The target is an HTH arsR-type domain-containing protein.

Target sequence: METSFAIIAEPNRRAILGLLAASEQSVGDIERQLRMPQPSVSKHLRVLREAGFVESRVEAQRRVYRIRPEPLMEVDAWLADFRRLWTTHVDALERHLDRMAQKPRKGRKP

Starting antibody Fv, numbered sequentially along each chain: VH: EVQLVQSGAEVKKPGASVKVSCKASGYTFTGNWFHWVRQAPGQGLEWIGYIKPDYGSATYRRKFQGRVTMTADTSTSTVYMELSSLRSEDTAVYYCARKSYSSDDWGSIYWGQGTLVTVSS VL: DVQVTQSPSSLSASVGDRVTITCRSSQSIEKFFGLNLLSWYLHKPGKAPQLLIYEASYRASGVPDRFSGSGSGTDFTLTISSLQPEDFATYYCQQSEYLRWTFGQGTKVEIK

Modelled complex:
Amino acid sequence: METSFAIIAEPNRRAILGLLAASEQSVGDIERQLRMPQPSVSKHLRVLREAGFVESRVEAQRRVYRIRPEPLMEVDAWLADFRRLWTTHVDALERHLDRMAQKPRKGRKP
Amino acid sequence: EVQLVQSGAEVKKPGASVKVSCKASGYTFTGNWFHWVRQAPGQGLEWIGYIKPDYGSATYRRKFQGRVTMTADTSTSTVYMELSSLRSEDTAVYYCARKSYSSDDWGSIYWGQGTLVTVSS
Amino acid sequence: DVQVTQSPSSLSASVGDRVTITCRSSQSIEKFFGLNLLSWYLHKPGKAPQLLIYEASYRASGVPDRFSGSGSGTDFTLTISSLQPEDFATYYCQQSEYLRWTFGQGTKVEIK
């Protein structure tokens, strides 16, 4: 019935997911950071969990939530066609800038 | 915990169709992607595709596109895979599966018991 | 679709040996935010496959430290530092980028 897009269309759920992208959070952590009442936080977390966006575990007598990758993979796959449209323009610009003797930036992974 | 209980073994003739069921028990039916994997005799594991029951959408490996249909019934917590135009090379054990993200078995696959489908001329 | 190819397809070894199994992907598998969504499984007949390594290098809960994984992009390795009697099994690599699973063909590790 609902797609990943319908789930993230709700601004409060996007805000919760934004916090969870940085670190695991309890209901109390989310309440404090978003100034969202605990019943509302719990309701949105239930929707997110039931749709597969988050999972919880008990840690030090607290229930903490974290993001599952699957629905974000679906969203990212959908965006790929749109990224392809704009990537062509960015790659052309990068080649022009590199031809102007701009030094490449070196990336490092963790 | 999710238990995945599949329908029983089937014997089919070439050209027929088979529909395998996979009943999930527990609280995890919504929010999960149910995959189908098969293993032919003496072969490795072969992914067929997945369905997410609450979205009603399915994705198939290109090899099976046009021959496979996956459906779900949320009222019975059951997913189905139908494979048509059967050939002898479709003889295999068919598994339903999903990944677990609990802290005890992060990323493991919960497997159904398997359904043997035999295609003989 | 992304293909993954294991090497070798089988090997014979003794208890205590160091065993190395490789998995090569036809495409880089770090496209989802740089994550190497590559897992290693141990499979014995009549049992469900058991997760050993996830995200290329992280040991699953309860897996002994003799199992280690390494690699990124297209080339991945499972190493068993000192083979034990319970380690004789078939090993599979699996990629799971964008919910599309691809299994390697398997590596059977047999007692010499």

All structures and effects here are computed from a predicted interface rather than measured.

Round 1 combines heavy-chain p.Gly31Tyr/p.Trp33Tyr with light-chain p.Glu30Asp/p.Tyr98Gly. The Gly31 backbone hydrogen-bonds to target Glu50 and Arg68, Trp33 to Glu74, and Tyr98 to Asp76, while Glu30 has no stable partner. Predicted affinity is about unchanged, so the start remains the parent sequence. In a shifted pose, Tyr31 rests against target Ala51, Tyr33 bonds to Glu74 and the Glu70 backbone, and Gly98 loses Asp76. Gains and losses may cancel.

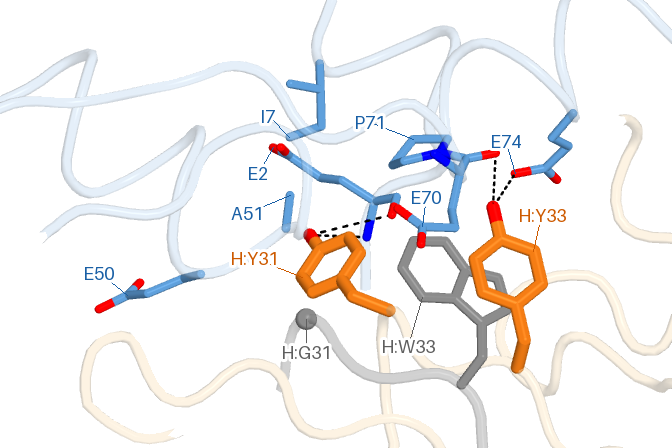
Heavy-chain p.Gly31Tyr/p.Trp33Tyr near target Ala51, Glu70 and Glu74, with old side chains gray, new ones orange and target residues blue. Only one of the repeated predictions is pictured each time, with dashes for its possible hydrogen bonds; some don't hold up in repeat predictions, and the text doesn't count them.

Round 2 tries heavy-chain p.Gly31Leu/p.Tyr101Asp with light-chain p.Glu30Asp/p.Leu99Gln. Tyr101 lies along target Arg68, Pro69 and Glu70, and Leu99 against Glu70, Met73 and Glu74. Predicted affinity decreases, and no reliable pose emerges. Replacing a ring with a carboxylate beside Glu70 could contribute, though that change is not isolated.

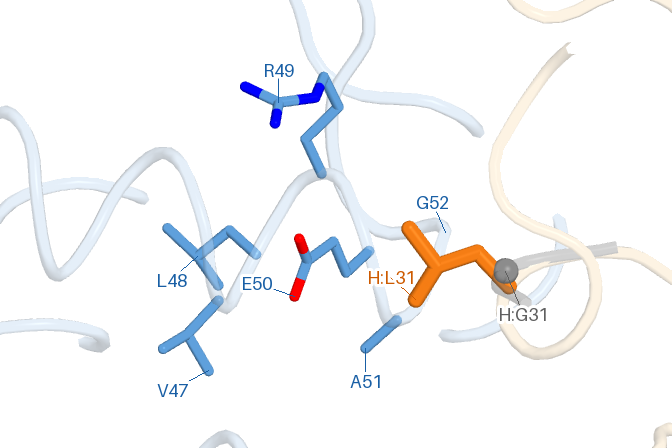
Heavy-chain p.Gly31Leu overlaid on the parent pose, near target Glu50 and Ala51.

Round 3 makes light-chain p.Phe32Ile/p.Ser96Trp/p.Tyr98Trp/p.Leu99Tyr. Phe32 covers target Pro69, Leu72, Met73 and Asp76, Ser96 grazes Met73, and Tyr98 and Leu99 sit on the same helix. The result is lower predicted affinity and an uncertain placement. Three enlarged side chains in one loop may crowd that helix.

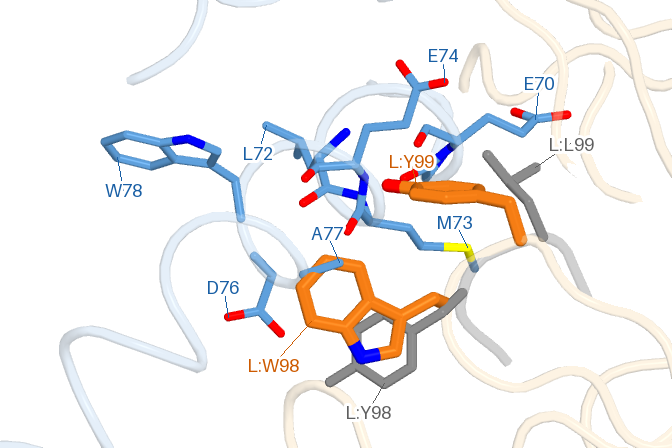
Light-chain p.Tyr98Trp/p.Leu99Tyr overlaid on the parent pose, near target Met73, Glu74 and Asp76.

Round 4 is a single substitution, heavy-chain p.Asp54Ser, at a CDR-H2 residue that only brushes target Met1, Glu50 and Ala51. Predicted affinity decreases and the pose becomes unreliable, which such faint contacts do not explain.

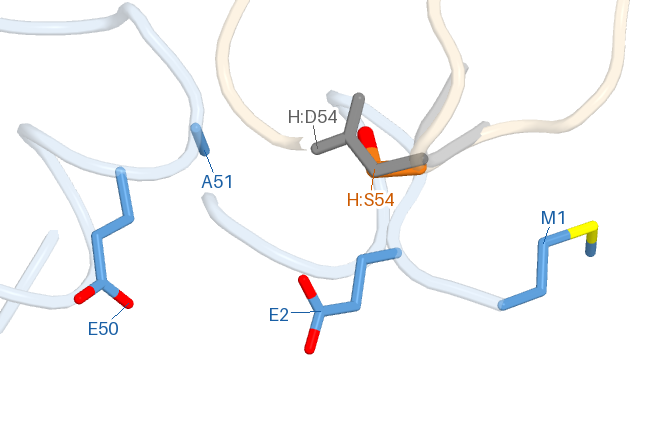
Heavy-chain p.Asp54Ser near target Met1, Glu50 and Ala51.

Round 5 joins heavy-chain p.Asp54Tyr/p.Tyr55Gly/p.Trp106Phe to light-chain p.Tyr98Ile. Tyr55 lies across target Glu2, Thr3 and Ser4 and hydrogen-bonds to Ser4, while Trp106 leans on Arg66. This set decreases predicted affinity, leaving no dependable structure. Glycine cannot replace the ring's contacts with the target's N-terminus, which is one plausible cost among several.

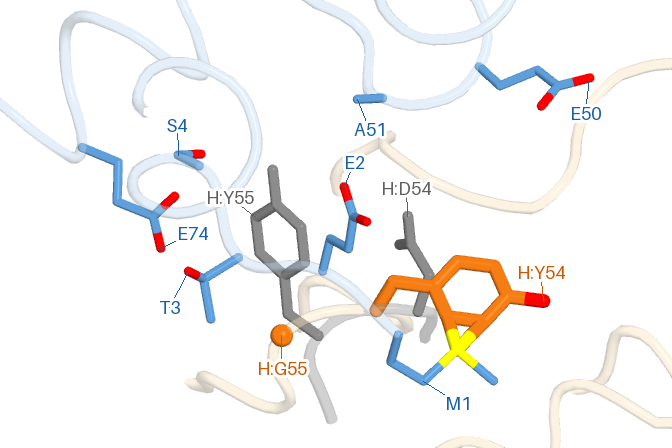
Heavy-chain p.Asp54Tyr/p.Tyr55Gly near target Glu2, Thr3 and Ser4.

Round 6 tests light-chain p.Phe32Leu alone, replacing the ring over target Pro69, Leu72, Met73 and Asp76. Predicted affinity holds roughly steady, and the parent sequence is kept. Leucine retains only the Met73 contact, suggesting that hydrophobic contact with this methionine may be enough here.

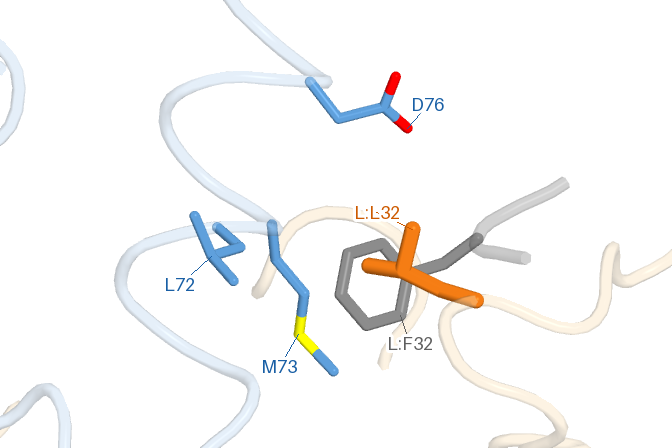
Light-chain p.Phe32Leu near target Leu72, Met73 and Asp76, with the parent overlaid on the new pose.

Round 7 pairs light-chain p.Phe32Leu with heavy-chain p.Gly31Asp/p.Asp54Ser/p.Tyr55Phe, whose original residues face target Glu50 and the N-terminus. Predicted affinity decreases, with no trustworthy pose. The serine was already unfavorable alone in this parent, and an acid near Glu50 or the missing Tyr55 hydroxyl could add to that.

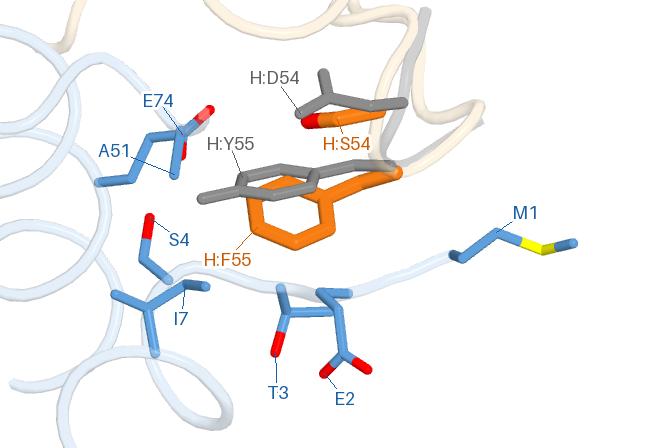
Heavy-chain p.Asp54Ser/p.Tyr55Phe overlaid on the parent pose, near target Met1 through Ser4.

Round 8 uses heavy-chain p.Gly31Asp/p.Trp33Tyr/p.Tyr55Phe and light-chain p.Leu99Gly. Both Trp33 and Leu99 press against target Glu70 and Glu74. A decrease in predicted affinity follows, and the new contacts cannot be assigned. Shrinking both residues may leave that helix poorly covered, although the other substitutions could matter as much.

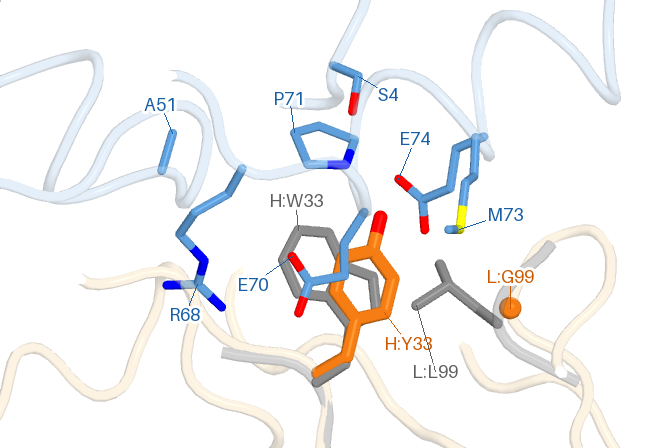
Heavy-chain p.Trp33Tyr and light-chain p.Leu99Gly overlaid on the parent pose, near target Glu70, Met73 and Glu74.

Round 9 changes only the ring beside target Glu2, Thr3 and Ser4, with heavy-chain p.Tyr55Gln. Predicted affinity decreases, and the complex is poorly defined. Glutamine can still hydrogen-bond, so tyrosine's flat surface or the precise placement of its hydroxyl probably matters.

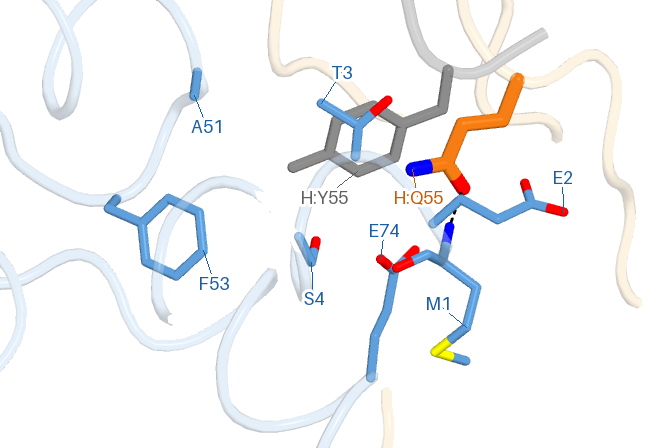
Heavy-chain p.Tyr55Gln near target Glu2, Thr3 and Ser4.

Round 10 introduces heavy-chain p.Tyr50Arg and light-chain p.Glu30Trp/p.Ser96Val/p.Leu99Lys. Tyr50 just reaches target Glu74, Ser96 skims Met73, and Leu99 contacts both. The variant has lower predicted affinity and no settled pose. Positive charges near Glu74 look complementary, but partly burying them may cost more than they return.

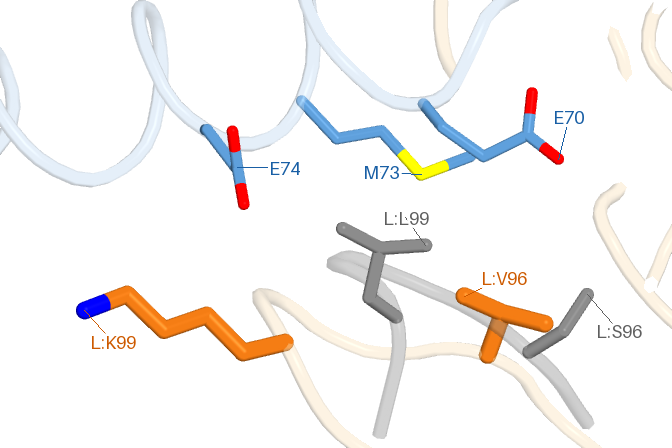
Light-chain p.Ser96Val/p.Leu99Lys overlaid on the parent pose, near target Glu70, Met73 and Glu74.

Round 11 applies heavy-chain p.Asn32Pro/p.Tyr101Asp and light-chain p.Gly34Lys/p.Tyr98Arg. Asn32, Tyr101 and Tyr98 hydrogen-bond to target Arg68, Glu70 and Asp76 respectively, and Gly34 has no lasting contact. Predicted affinity decreases. Without a credible pose, lost hydrogen bonds and a proline-constrained CDR-H1 are only candidate explanations.

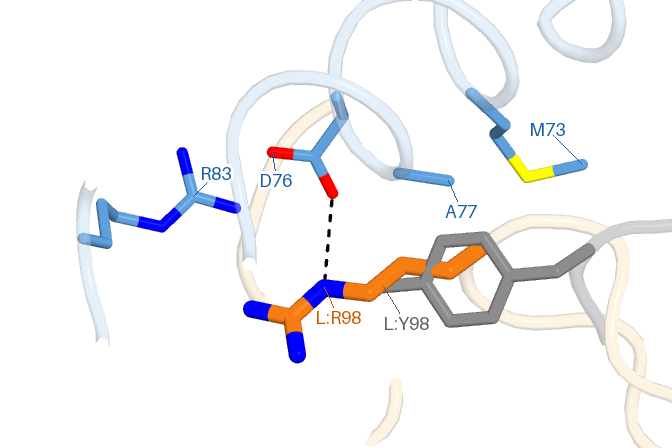
Light-chain p.Tyr98Arg near target Met73, Asp76, Ala77 and Arg83.

Round 12 combines heavy-chain p.Asp54Ser/p.Tyr101Phe with light-chain p.Glu97Val/p.Leu99Asn. Tyr101 and Leu99 both contact target Glu70, Asp54 is peripheral, and Glu97 has no regular partner. Predicted affinity increases, and all four substitutions enter the parent sequence.

The pose shifts, setting Phe101 against target Gly52 and Arg68, while the other three new residues make only glancing contact. Heavy-chain Asp104 gains a salt bridge to target Arg63, and heavy-chain Trp106 reaches Glu24, although heavy-chain Lys99 approaches the like-charged Arg68. Losing the hydroxyl's bond to Glu70 may let CDR-H3 settle onto the target's strands, but no single substitution can take the credit. Notably, the set includes the serine that was unfavorable alone.

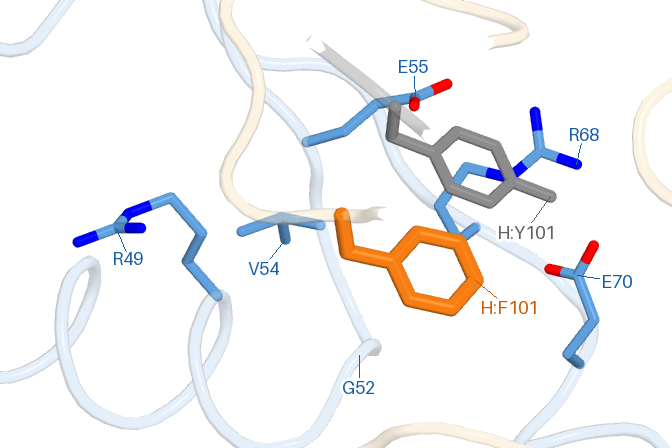
Heavy-chain p.Tyr101Phe near target Gly52, Arg68 and Glu70, with the previous parent overlaid on the new pose.

Round 13 makes heavy-chain p.Gly107Leu, at a CDR-H3 residue that scarcely meets target Glu55. Predicted affinity decreases sharply, and the placement becomes uncertain. With so little direct contact to lose, the loop probably needs glycine's small size or backbone freedom.

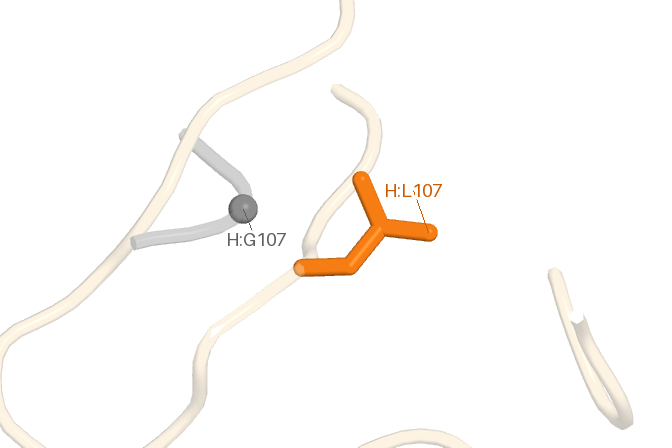
Heavy-chain p.Gly107Leu, with no target residue close enough to draw.

Round 14 tries heavy-chain p.Phe101Trp/p.Asp104Glu/p.Trp106Tyr with light-chain p.Tyr54Asp. Phe101 meets target Arg68, Asp104 pairs with Arg63, and framework Tyr54 brushes Arg66. Trp106 spans target Glu24, Glu55, Ser56, Arg57 and Arg66, and bonds to the Ser56 backbone. There is a large decrease in predicted affinity, with no reliable structure. The heavy-chain changes preserve chemical class, so exact shape may matter, though the new framework charge could also be responsible.

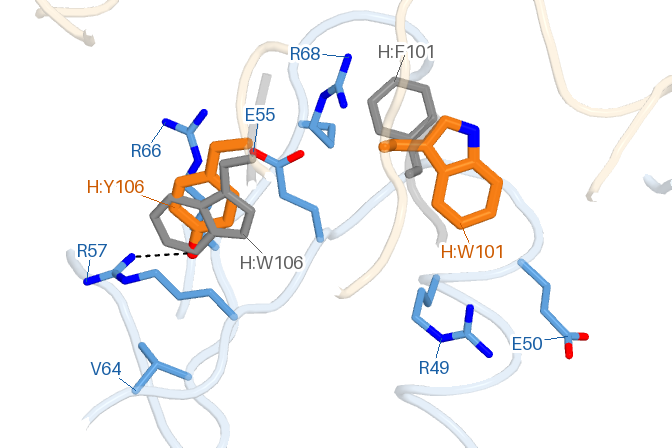
Heavy-chain p.Phe101Trp/p.Trp106Tyr near target Glu55, Arg57, Arg66 and Arg68.

Round 15 tests light-chain p.Tyr98Arg by itself. The tyrosine rests on target Met73, Asp76 and Ala77 and hydrogen-bonds to Asp76. Predicted affinity decreases greatly, and no convincing pose remains. Glycine was tolerated here amid other changes in round 1, so either a long cationic side chain suits this patch poorly or the current parent depends more on the ring.

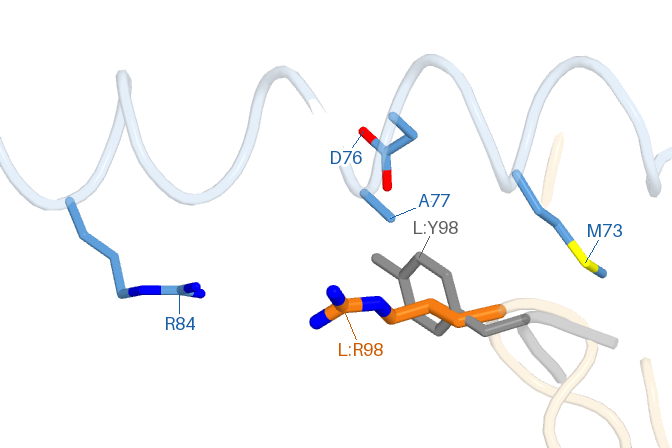
Light-chain p.Tyr98Arg near target Met73, Asp76, Ala77 and Arg84.

Round 16 brings together heavy-chain p.Asp104Tyr/p.Trp106Tyr/p.Gly107His and light-chain p.Glu55Trp. The heavy-chain residues face the target's strands, and light-chain Glu55 forms salt bridges with target Arg66 and Arg68, despite lying near the target's own Glu55. Predicted affinity decreases steeply, leaving the contacts undefined. Removing both acids from their arginine partners is a likely cause, as is replacing the sensitive glycine.

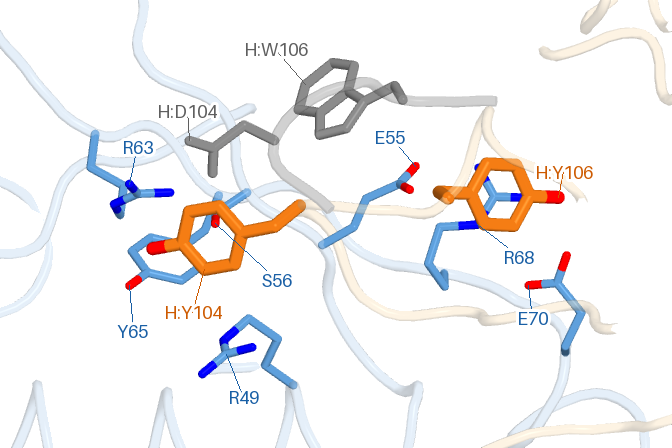
Heavy-chain p.Asp104Tyr/p.Trp106Tyr overlaid on the parent pose, near target Glu55, Ser56 and Arg63.

Round 17 makes heavy-chain p.Ser102Gln, where serine only grazes target Arg49. Predicted affinity increases greatly, and the substitution is kept. The longer side chain lies against target Arg49 and Glu50. Elsewhere, heavy-chain Tyr50 and light-chain Asn99 gain hydrogen bonds to target Glu74, heavy-chain Phe101 reaches target Glu55, and heavy-chain Lys99 no longer sits close to Arg68. A neutral, polar side chain plausibly suits this oppositely charged pair, and its reach may help seat the whole interface.

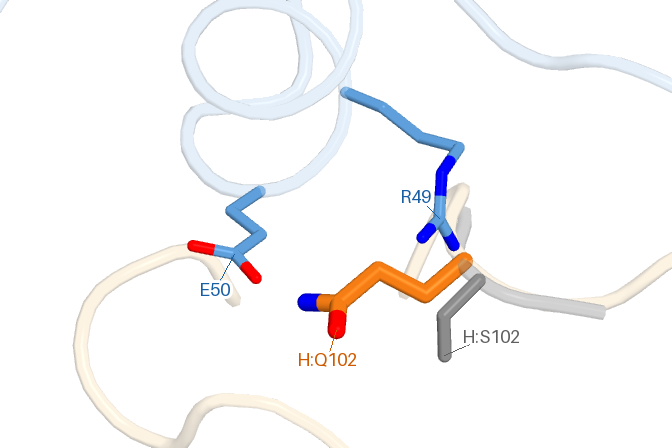
Heavy-chain p.Ser102Gln near target Arg49 and Glu50.

The best design overall carries heavy-chain p.Asp54Ser/p.Tyr101Phe/p.Ser102Gln and light-chain p.Glu97Val/p.Leu99Asn. Its interface is confidently modelled, and its predicted affinity is far above that of the start.

Final sequence: VH: EVQLVQSGAEVKKPGASVKVSCKASGYTFTGNWFHWVRQAPGQGLEWIGYIKPSYGSATYRRKFQGRVTMTADTSTSTVYMELSSLRSEDTAVYYCARKSFQSDDWGSIYWGQGTLVTVSS VL: DVQVTQSPSSLSASVGDRVTITCRSSQSIEKFFGLNLLSWYLHKPGKAPQLLIYEASYRASGVPDRFSGSGSGTDFTLTISSLQPEDFATYYCQQSVYNRWTFGQGTKVEIK

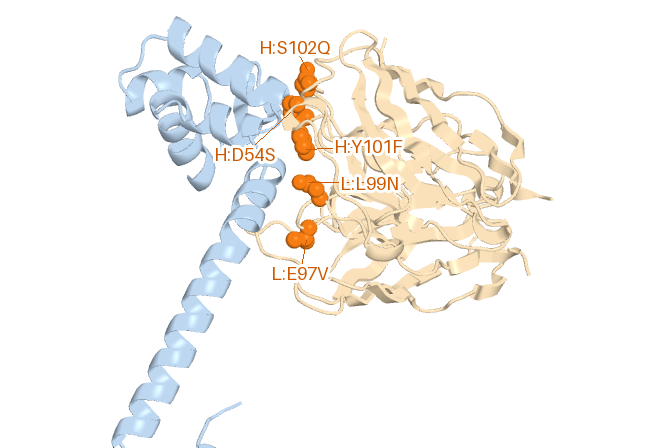
The whole final complex, with the target pale blue, the binder pale orange and side chains that differ from the start as orange spheres.

Against this target, the predictions favor a CDR-H3 that reaches from Arg49 across the strands. The clearest single gain is heavy-chain Gln102, long and neutral against target Arg49 and Glu50. Around it, the favored heavy chain has aromatic Phe101 against target Gly52 and Arg68, acidic Asp104 at Arg63, broad Trp106 over the strands, and glycine at 107. Light-chain Glu55 supplies another acid for target Arg66 and Arg68. Of these positions, only 102 and 107 were changed alone.

Along the target helix from Pro69 to Ala77, the predictions favor a hydrophobic phenylalanine or leucine at light-chain 32 and tyrosine at light-chain 98, with heavy-chain Trp33 and Tyr50 and light-chain Asn99 hydrogen-bonding to target Glu74. Heavy-chain Tyr55 holds the target's N-terminus. They disfavor glutamine at heavy-chain 55, bulk at heavy-chain 107, and arginine at light-chain 98, even with a target acid close by.